The target is a protein, or possibly one domain of a protein, from prophage PssSM-03 of Gammaproteobacteria.

Target sequence: MSTVFDMDLFLTGVLTGSHTTRQRHLRQAKAIQTAIAERWQRDNPWTWQRKHLSWFLNHHLNQHTQSTRYYYLLTMQLLTRRLGKSWQFNL

Its binding site is largely helical, and the binder is an antibody Fv with a heavy and a light chain.

Starting design: VH: EVQLVESGAEVKKPGSSVKVSCKASGGTFRSYAFSWVRQAPGQGLEWMGRITPRLGFIRYAQKFQGRVTITADESTSTAYMELSSLRSEDTAVYYCARSPSNGSYYALAYWGQGTTVTVSS VL: QSALTQPASVSGSLGQSVTISCTGTSSDTIAWDAVSWYQQHPGKAPNLMIYDDKRPSGVSNRFSGSKSGNTASLTISGLQAEDEADYYCSSDDSSLRTVFGGGTKLTVL

Structure prediction before any mutation:
């Protein structure tokens, strides 16, 4: 059994759009998972708080373009929906 | 009780390599992060890198990228740090350190006794 | 060079309080919600005193941490002779690399 929380399975019910769009969201969700897991030892999204996602967008991606950060924001919105949360994030 | 026991002191020539071991006890080895920190005589602490065995993360300080290799062996509960192309400036005490049981991987809660590496011609 | 700046030395009298500062050059490169503090006596390994404003088991409640903006502070109250040591702050950058401050020598008068 994998030691890393299964992000593919977690997002199955919320991924929509073209194959390319779904694969980008999944790749980005796994990147978010990796960063949060390294920083706070939390690879399971059910243990995440708003501050973890806010940190990812505003601190971890702080040297990336606004376009790149925007596409990650879209993936974060999918994650937030899957978690049943109403978190909002600023670019 | 958490203990980190490092390998013994080494004397090396410039251009050679050194590999320091850090045997950990107390807790589940794969569940923690292990960092390597060095301290040259009379100087401050300098972080070299970190390994997180459970999730497979390895990070190196930019200064040591290309010269340092950090590994871990879960079966023996041992972390390793190998520094290549040694120079006199690499003369230092090399510490291994482990993350706290319930904290972030960047905090260094437990430290080895230090391994003195002397690089001399 | 270190992105975290500490004073080279501070001093205080027995029984008093001292504060050691740790200042970053840019808040967008340092994780200010993840600052830790270490005490090091001569010839010994460092000892973790504070991380995420928590004290590890066995660390006196005379030690406390705080932060505001680009500055973290370690406060030691009720100074004792054994508090004389070198103190280092630490955090990580946006690439998850650890950074240490240059260290502060505390002298107890």
């Amino acid at each position: 059994m994998s030691t890393v929380f299964d992000m593919d399975l977690f997002l199955t019910g919320v991924l929509t759009g073209s194959h390319t769009t779904r694969q980008r969201h999944l790749r980005q969700a796994k990147a978010i998972q990796t960063a949060i897991a390294e920083r706070w030892q939390r690879d399971n999204p059910w243990t995440w708080q708003r501050k973890h996602l806010s940190w990812f967008l505003n601190h971890h991606l702080n040297q990336h373009t606004q376009s790149t950060r925007y596409y990650y924001l879209l993936t974060m919105q999918l994650l937030t929906r899957r978690l049943g949360k109403s978190w909002q994030f600023n670019l | 009780e958490v203990q980190l026991v490092e390998s013994g002191a080494e004397v090396k020539k410039p251009g050679s390599s050194v590999k320091v071991s850090c045997k950990a006890s107390g807790g589940t080895f794969r569940s923690y992060a292990f960092s390597w920190v060095r301290q040259a005589p009379g100087q401050g602490l300098e972080w070299m890198g970190r390994i997180t065995p459970r999730l497979g993360f390895i990070r190196y300080a930019q200064k040591f990228q290309g010269r340092v290799t950090i590994t871990a062996d879960e079966s023996t509960s041992t972390a390793y740090m190998e520094l290549s192309s040694l120079r006199s400036e690499d003369t230092a005490v090399y510490y291994c350190a482990r993350s706290p049981s319930n904290g972030s991987y960047y905090a260094l809660a437990y430290w080895g006794q230090g391994t003195t590496v002397t690089v001399s011609s | 060079q270190s992105a975290l700046t500490q004073p080279a030395s501070v001093s205080g009298s027995l029984g008093q309080s001292v504060t050691i500062s740790c200042t970053g050059t840019s808040s967008d490169t340092i994780a200010w919600d993840a600052v830790s503090w270490y005490q090091q006596h001569p010839g010994k390994a460092p000892n973790l005193m504070i991380y995420d404003d928590k004290r590890p088991s066995g660390v006196s409640n005379r030690f406390s941490g705080s932060k505001s903006g680009n500055t973290a502070s370690l406060t030691i109250s009720g100074l004792q002779a054994e508090d004389e040591a070198d103190y280092y702050c630490s955090s990580d950058d946006s690439s998850l690399r650890t950074v240490f401050g240059g260290g502060t020598k505390l002298t107890v008068l």

The site comprises target residues T34, A35, A37, E38, R39, W40, W55, H59 and H60 in helices, and S2, T3, V4, Q41, D43 and N62 in loops. Binder residues are labelled heavy or light and numbered sequentially along each chain. Each candidate is made from, and compared with, the baseline, meaning the best design so far. All structures and binding effects are computed predictions rather than measurements.

## Candidate 1: heavy R59T

Against the baseline, the heavy R59T variant loses on predicted affinity. The mutation replaces a long, positive side chain in CDR-H2 with a short, neutral one. Neither design has a reliable pose on the target, so contacts cannot explain the loss. The starting design remains the baseline.

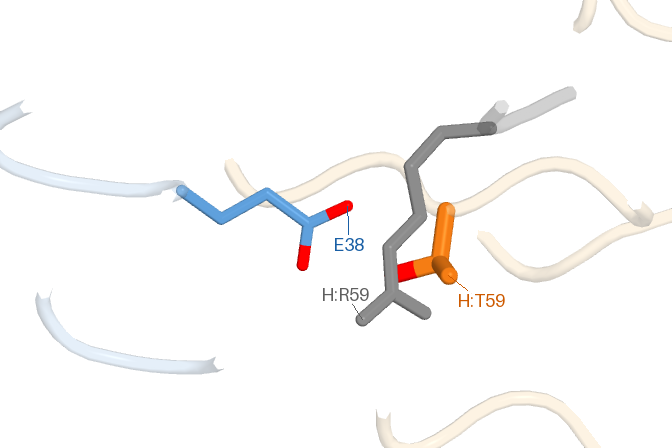
Heavy R59T is shown near target E38, with the old side chain gray, the new one orange and the target residue blue. The close-ups each come from a single predicted structure, whose polar contacts are dashed; the description keeps to bonds found in a majority of the models.

## Candidate 2: heavy R50N

Binding is modelled for heavy R50N, and the result is a loss relative to the baseline. Asparagine keeps this CDR-H2 position polar but gives up arginine's charge and reach. The placement of the antibody is still uncertain, and the mutation is dropped.

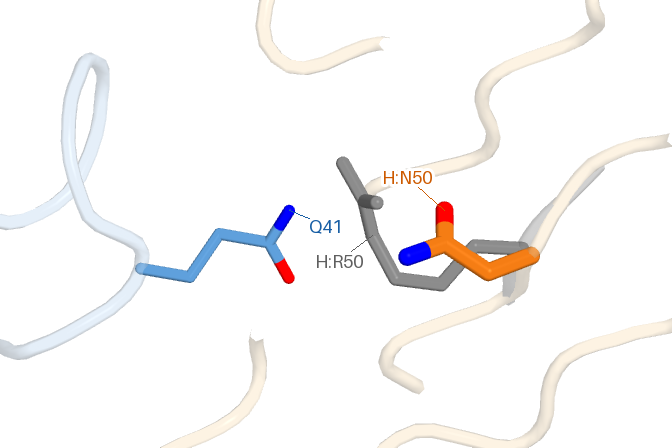
Heavy R50N is shown near target Q41, with the old binder laid onto the new pose.

## Candidate 3: heavy R50L

Heavy R50L is expected to leave the antibody less able to bind. A nonpolar replacement thus also falls short of arginine, again with no dependable contacts to show why.

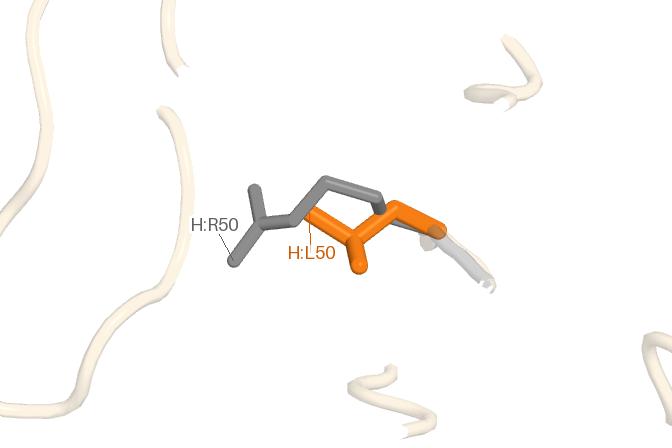
Heavy R50L is shown with the old binder overlaid on the new pose and no target residue close enough to draw.

## Candidate 4: light S94D

The light S94D variant trails the baseline in predicted affinity. It puts a negative charge in place of a small hydroxyl group in CDR-L3. Without a settled pose the cause is unclear, and serine stays.

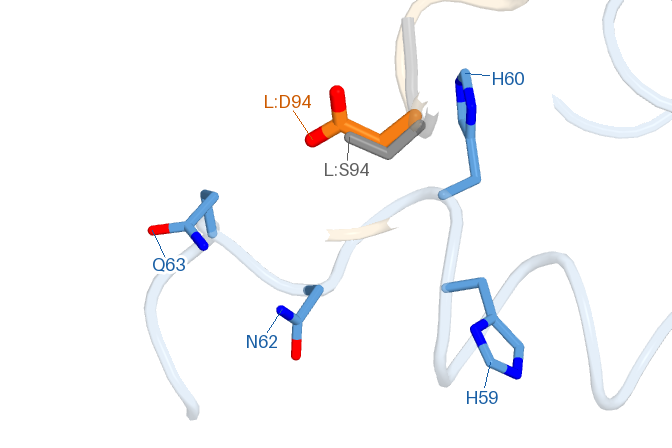
Light S94D is shown with target H59, H60, N62 and Q63.

## Candidate 5: light D92E

For light D92E, the computed result is a loss of binding. Glutamate preserves the negative charge at this CDR-L3 position and extends it by one carbon. The extra reach brings no well-defined pose, and the baseline is unchanged.

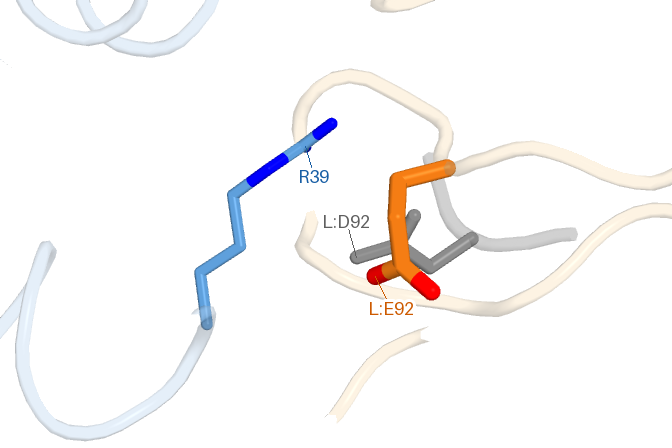
Light D92E is shown with target R39.

## Candidate 6: heavy R59S

Heavy R59S is predicted to make the antibody a poorer binder and is set aside. Serine and threonine both lose here, suggesting that arginine's length or charge matters, although the complex is too uncertain to identify a partner.

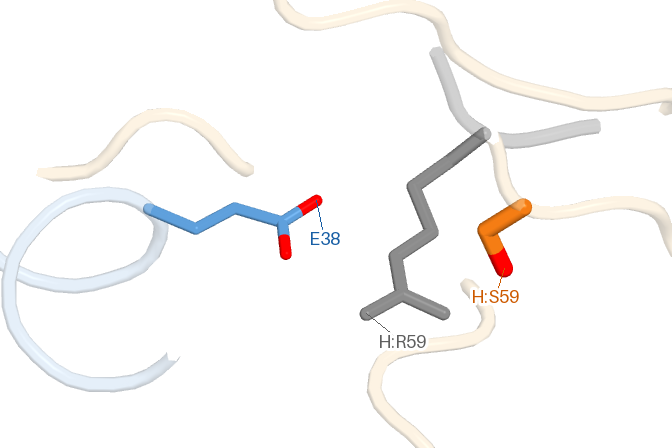
Heavy R59S is shown with target E38.

## Candidate 7: heavy R50F

Against the baseline, heavy R50F loses on modelled affinity, and the pose remains unresolved. Polar, aliphatic and aromatic replacements all fare worse than arginine, which is kept. Their shared lack of positive charge is a plausible reason.

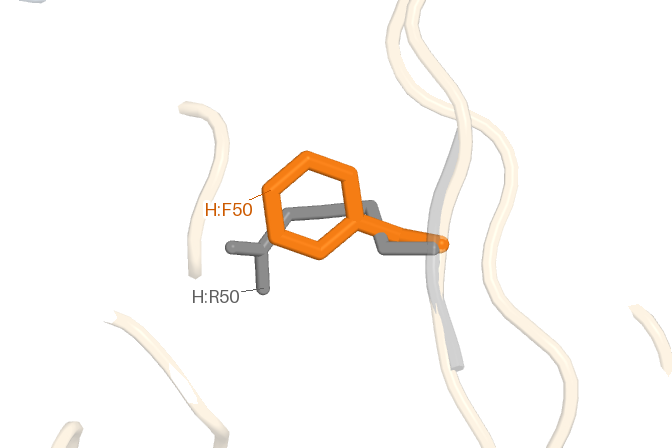
Heavy R50F is shown with the old binder overlaid on the new pose and no target residue within drawing distance.

## Candidate 8: heavy F57I

Binding is modelled for heavy F57I, and the result is a large gain over the baseline. The antibody now takes a credible pose, in which heavy I57 of CDR-H2 rests against target T34 and E38. Isoleucine is hydrophobic like phenylalanine but smaller, and it probably fits the threonine methyl group and the glutamate's carbon chain better than a broad ring does. This variant becomes the baseline.

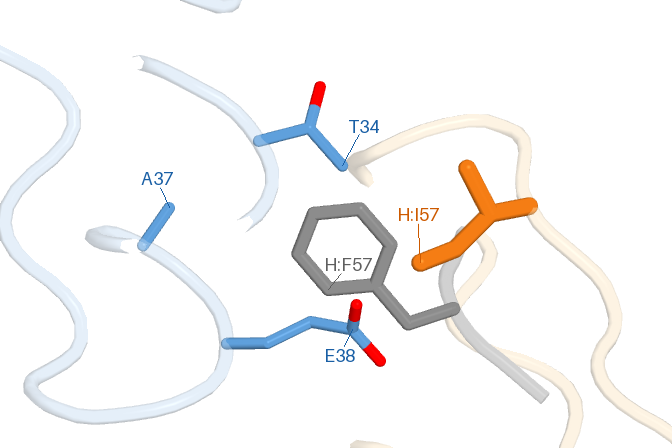
Heavy F57I is shown with target T34, A37 and E38.

## Candidate 9: heavy G103Y

Heavy G103Y is expected to weaken binding. In the baseline, this CDR-H3 glycine hydrogen-bonds through its backbone to target Q41. Tyrosine loses that bond and only grazes target W40 and Q41. Glycine may allow a loop shape that the bond requires, and it is retained.

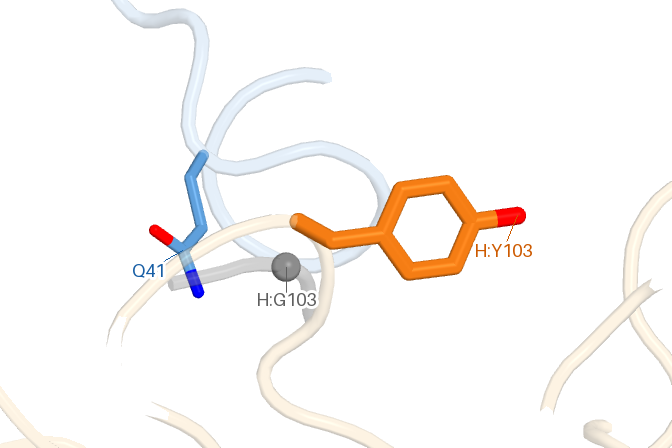
Heavy G103Y is shown with target Q41.

## Candidate 10: heavy P100I

The heavy P100I variant falls far below the baseline in predicted affinity. Proline only brushes target Q41, and isoleucine makes no lasting contact, so direct contacts do not explain so large a loss. Proline restricts the backbone and may help hold CDR-H3 in shape. It stays.

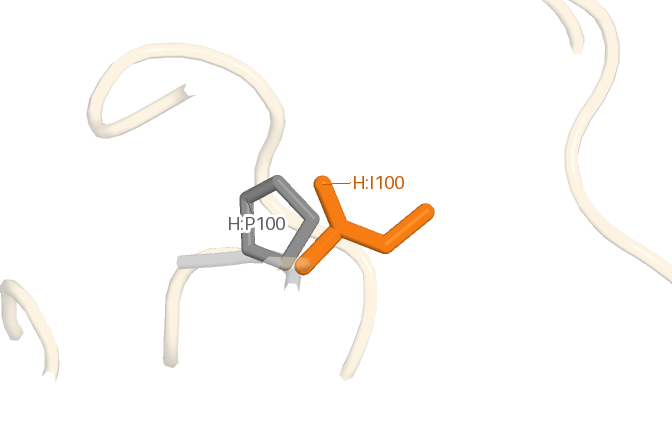
Heavy P100I is shown with the old binder laid onto the new pose and no target residue near enough to draw.

## Candidate 11: heavy T52Y

For heavy T52Y, the computed result is a large loss of binding. The CDR-H2 threonine has no persistent target contact, whereas tyrosine lies against target E38 and Q41. Elsewhere, heavy S99 gains a hydrogen bond to target Q41, and light D92 gains packing and a salt bridge with target R39, while light D33 loses its salt bridge to that arginine.

The bulky ring appears to rearrange the interface at a cost that the added contacts do not repay. The mutation is dropped.

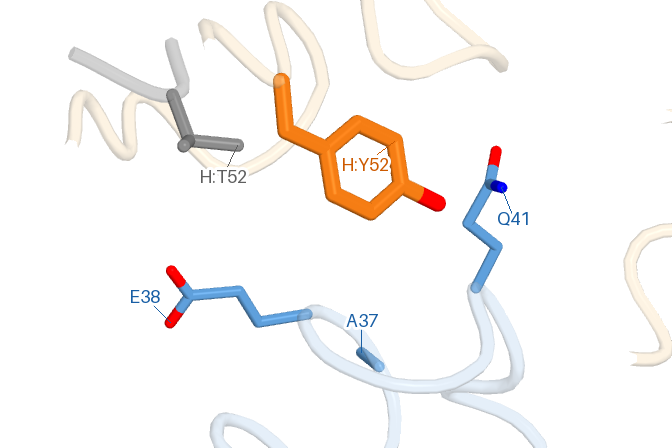
Heavy T52Y is shown with target A37, E38 and Q41.

## Candidate 12: light L96V

Light L96V is predicted to leave the antibody less able to bind. The CDR-L3 leucine sits against target A35 and W55. Valine keeps target W55 but exchanges A35 for E38 and R39, and light D92 again gains packing and a salt bridge with target R39. The shorter side chain may fill the space beside the tryptophan less well, and leucine is kept.

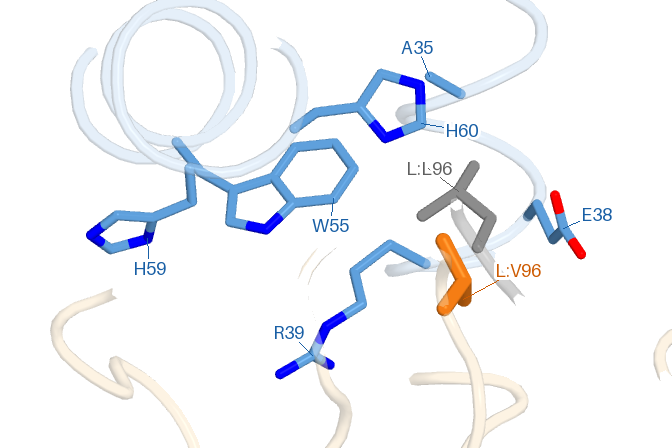
Light L96V is shown with target A35, E38, R39, W55, H59 and H60.

## Candidate 13: heavy R59H

Against the baseline, heavy R59H loses heavily on predicted affinity. Arginine both lies along target E38 and forms a salt bridge with it; with histidine, the antibody can no longer be placed reliably. Histidine is shorter and mostly uncharged at neutral pH. Like threonine and serine, it probably lacks the reach and charge suited to this glutamate, and arginine stays.

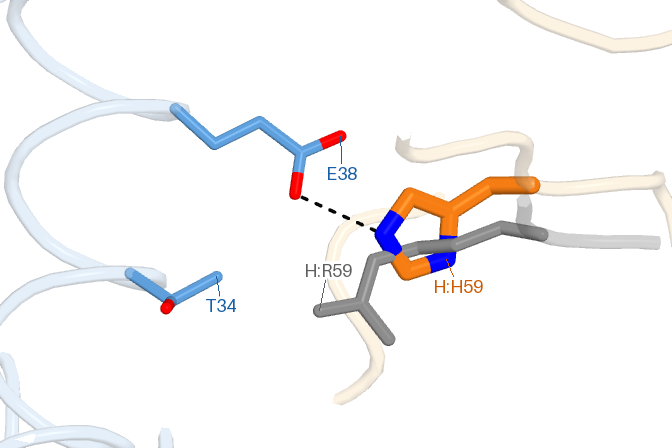
Heavy R59H is shown with target T34 and E38.

## Candidate 14: light D92I

Binding is modelled for light D92I, and the result is a gain over the baseline. Aspartate makes only glancing contact with target H59, while isoleucine packs against target R39. Arginine has a nonpolar stem as well as a charged tip, and light D33 already pairs with that charge. Hydrophobic packing may therefore be worth more than a second acid, which is consistent with the loss for light D92E. The mutation joins heavy F57I in the baseline.

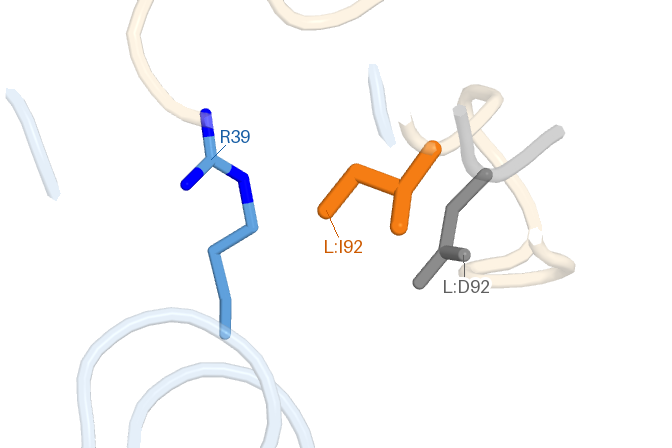
Light D92I is shown with target R39.

## Candidate 15: light A34D

Light A34D is expected to leave the antibody far less able to bind. The CDR-L1 alanine just reaches target R39. Aspartate presses more closely against it but forms no salt bridge. A likely cost is stripping water from a charged group without giving it a well-placed partner. Alanine is retained.

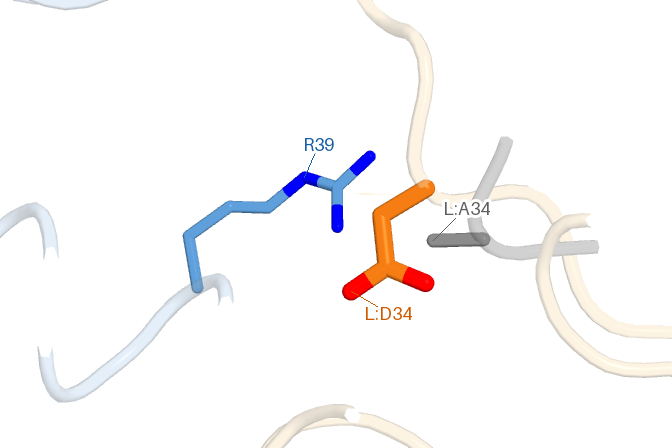
Light A34D is shown with target R39.

## What the target favors

The best design overall carries heavy F57I and light D92I. Its predicted binding is far better than that of the start, and its interface is modelled with moderate confidence.

Final design: VH: EVQLVESGAEVKKPGSSVKVSCKASGGTFRSYAFSWVRQAPGQGLEWMGRITPRLGIIRYAQKFQGRVTITADESTSTAYMELSSLRSEDTAVYYCARSPSNGSYYALAYWGQGTTVTVSS VL: QSALTQPASVSGSLGQSVTISCTGTSSDTIAWDAVSWYQQHPGKAPNLMIYDDKRPSGVSNRFSGSKSGNTASLTISGLQAEDEADYYCSSIDSSLRTVFGGGTKLTVL

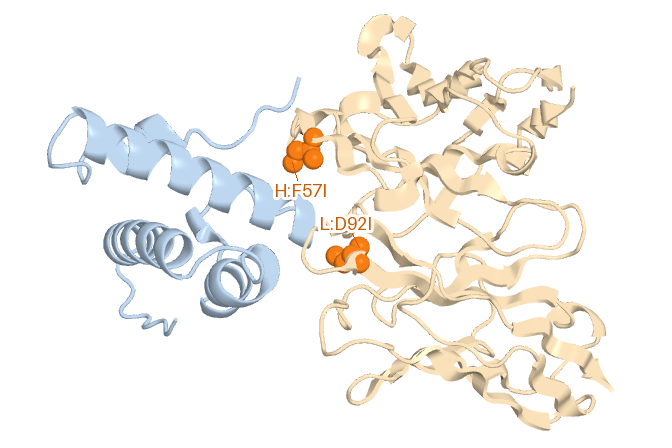
The final complex is shown with the target pale blue, the binder pale orange and the side chains that differ from the start as orange spheres.

The predictions favor a binder built around target E38, R39 and Q41. Target E38 takes salt bridges from long, positive side chains at heavy R50 and R59, with aliphatic packing from heavy L55 and I57. Target R39 takes one acid, light D33, and packing from light I92, light L96 and heavy Y106. Target Q41 hydrogen-bonds to the backbone at heavy G103 and S104 and lies against heavy Y105.

At the edges, heavy R30 and R54 hydrogen-bond to the backbone of target S2 and T3, respectively, and heavy R54 pairs with target D43, though neither arginine is varied here. Light S94 engages target H59 and H60, and light L96 also covers target W55 and H60.

The predictions favor keeping proline at heavy 100, glycine at heavy 103 and the full length of leucine at light 96. They weigh against replacing heavy R50 or R59, against aromatic bulk at heavy 52 or 57, and against acids at light 34, 92 or 94, even where a positive target residue lies close by.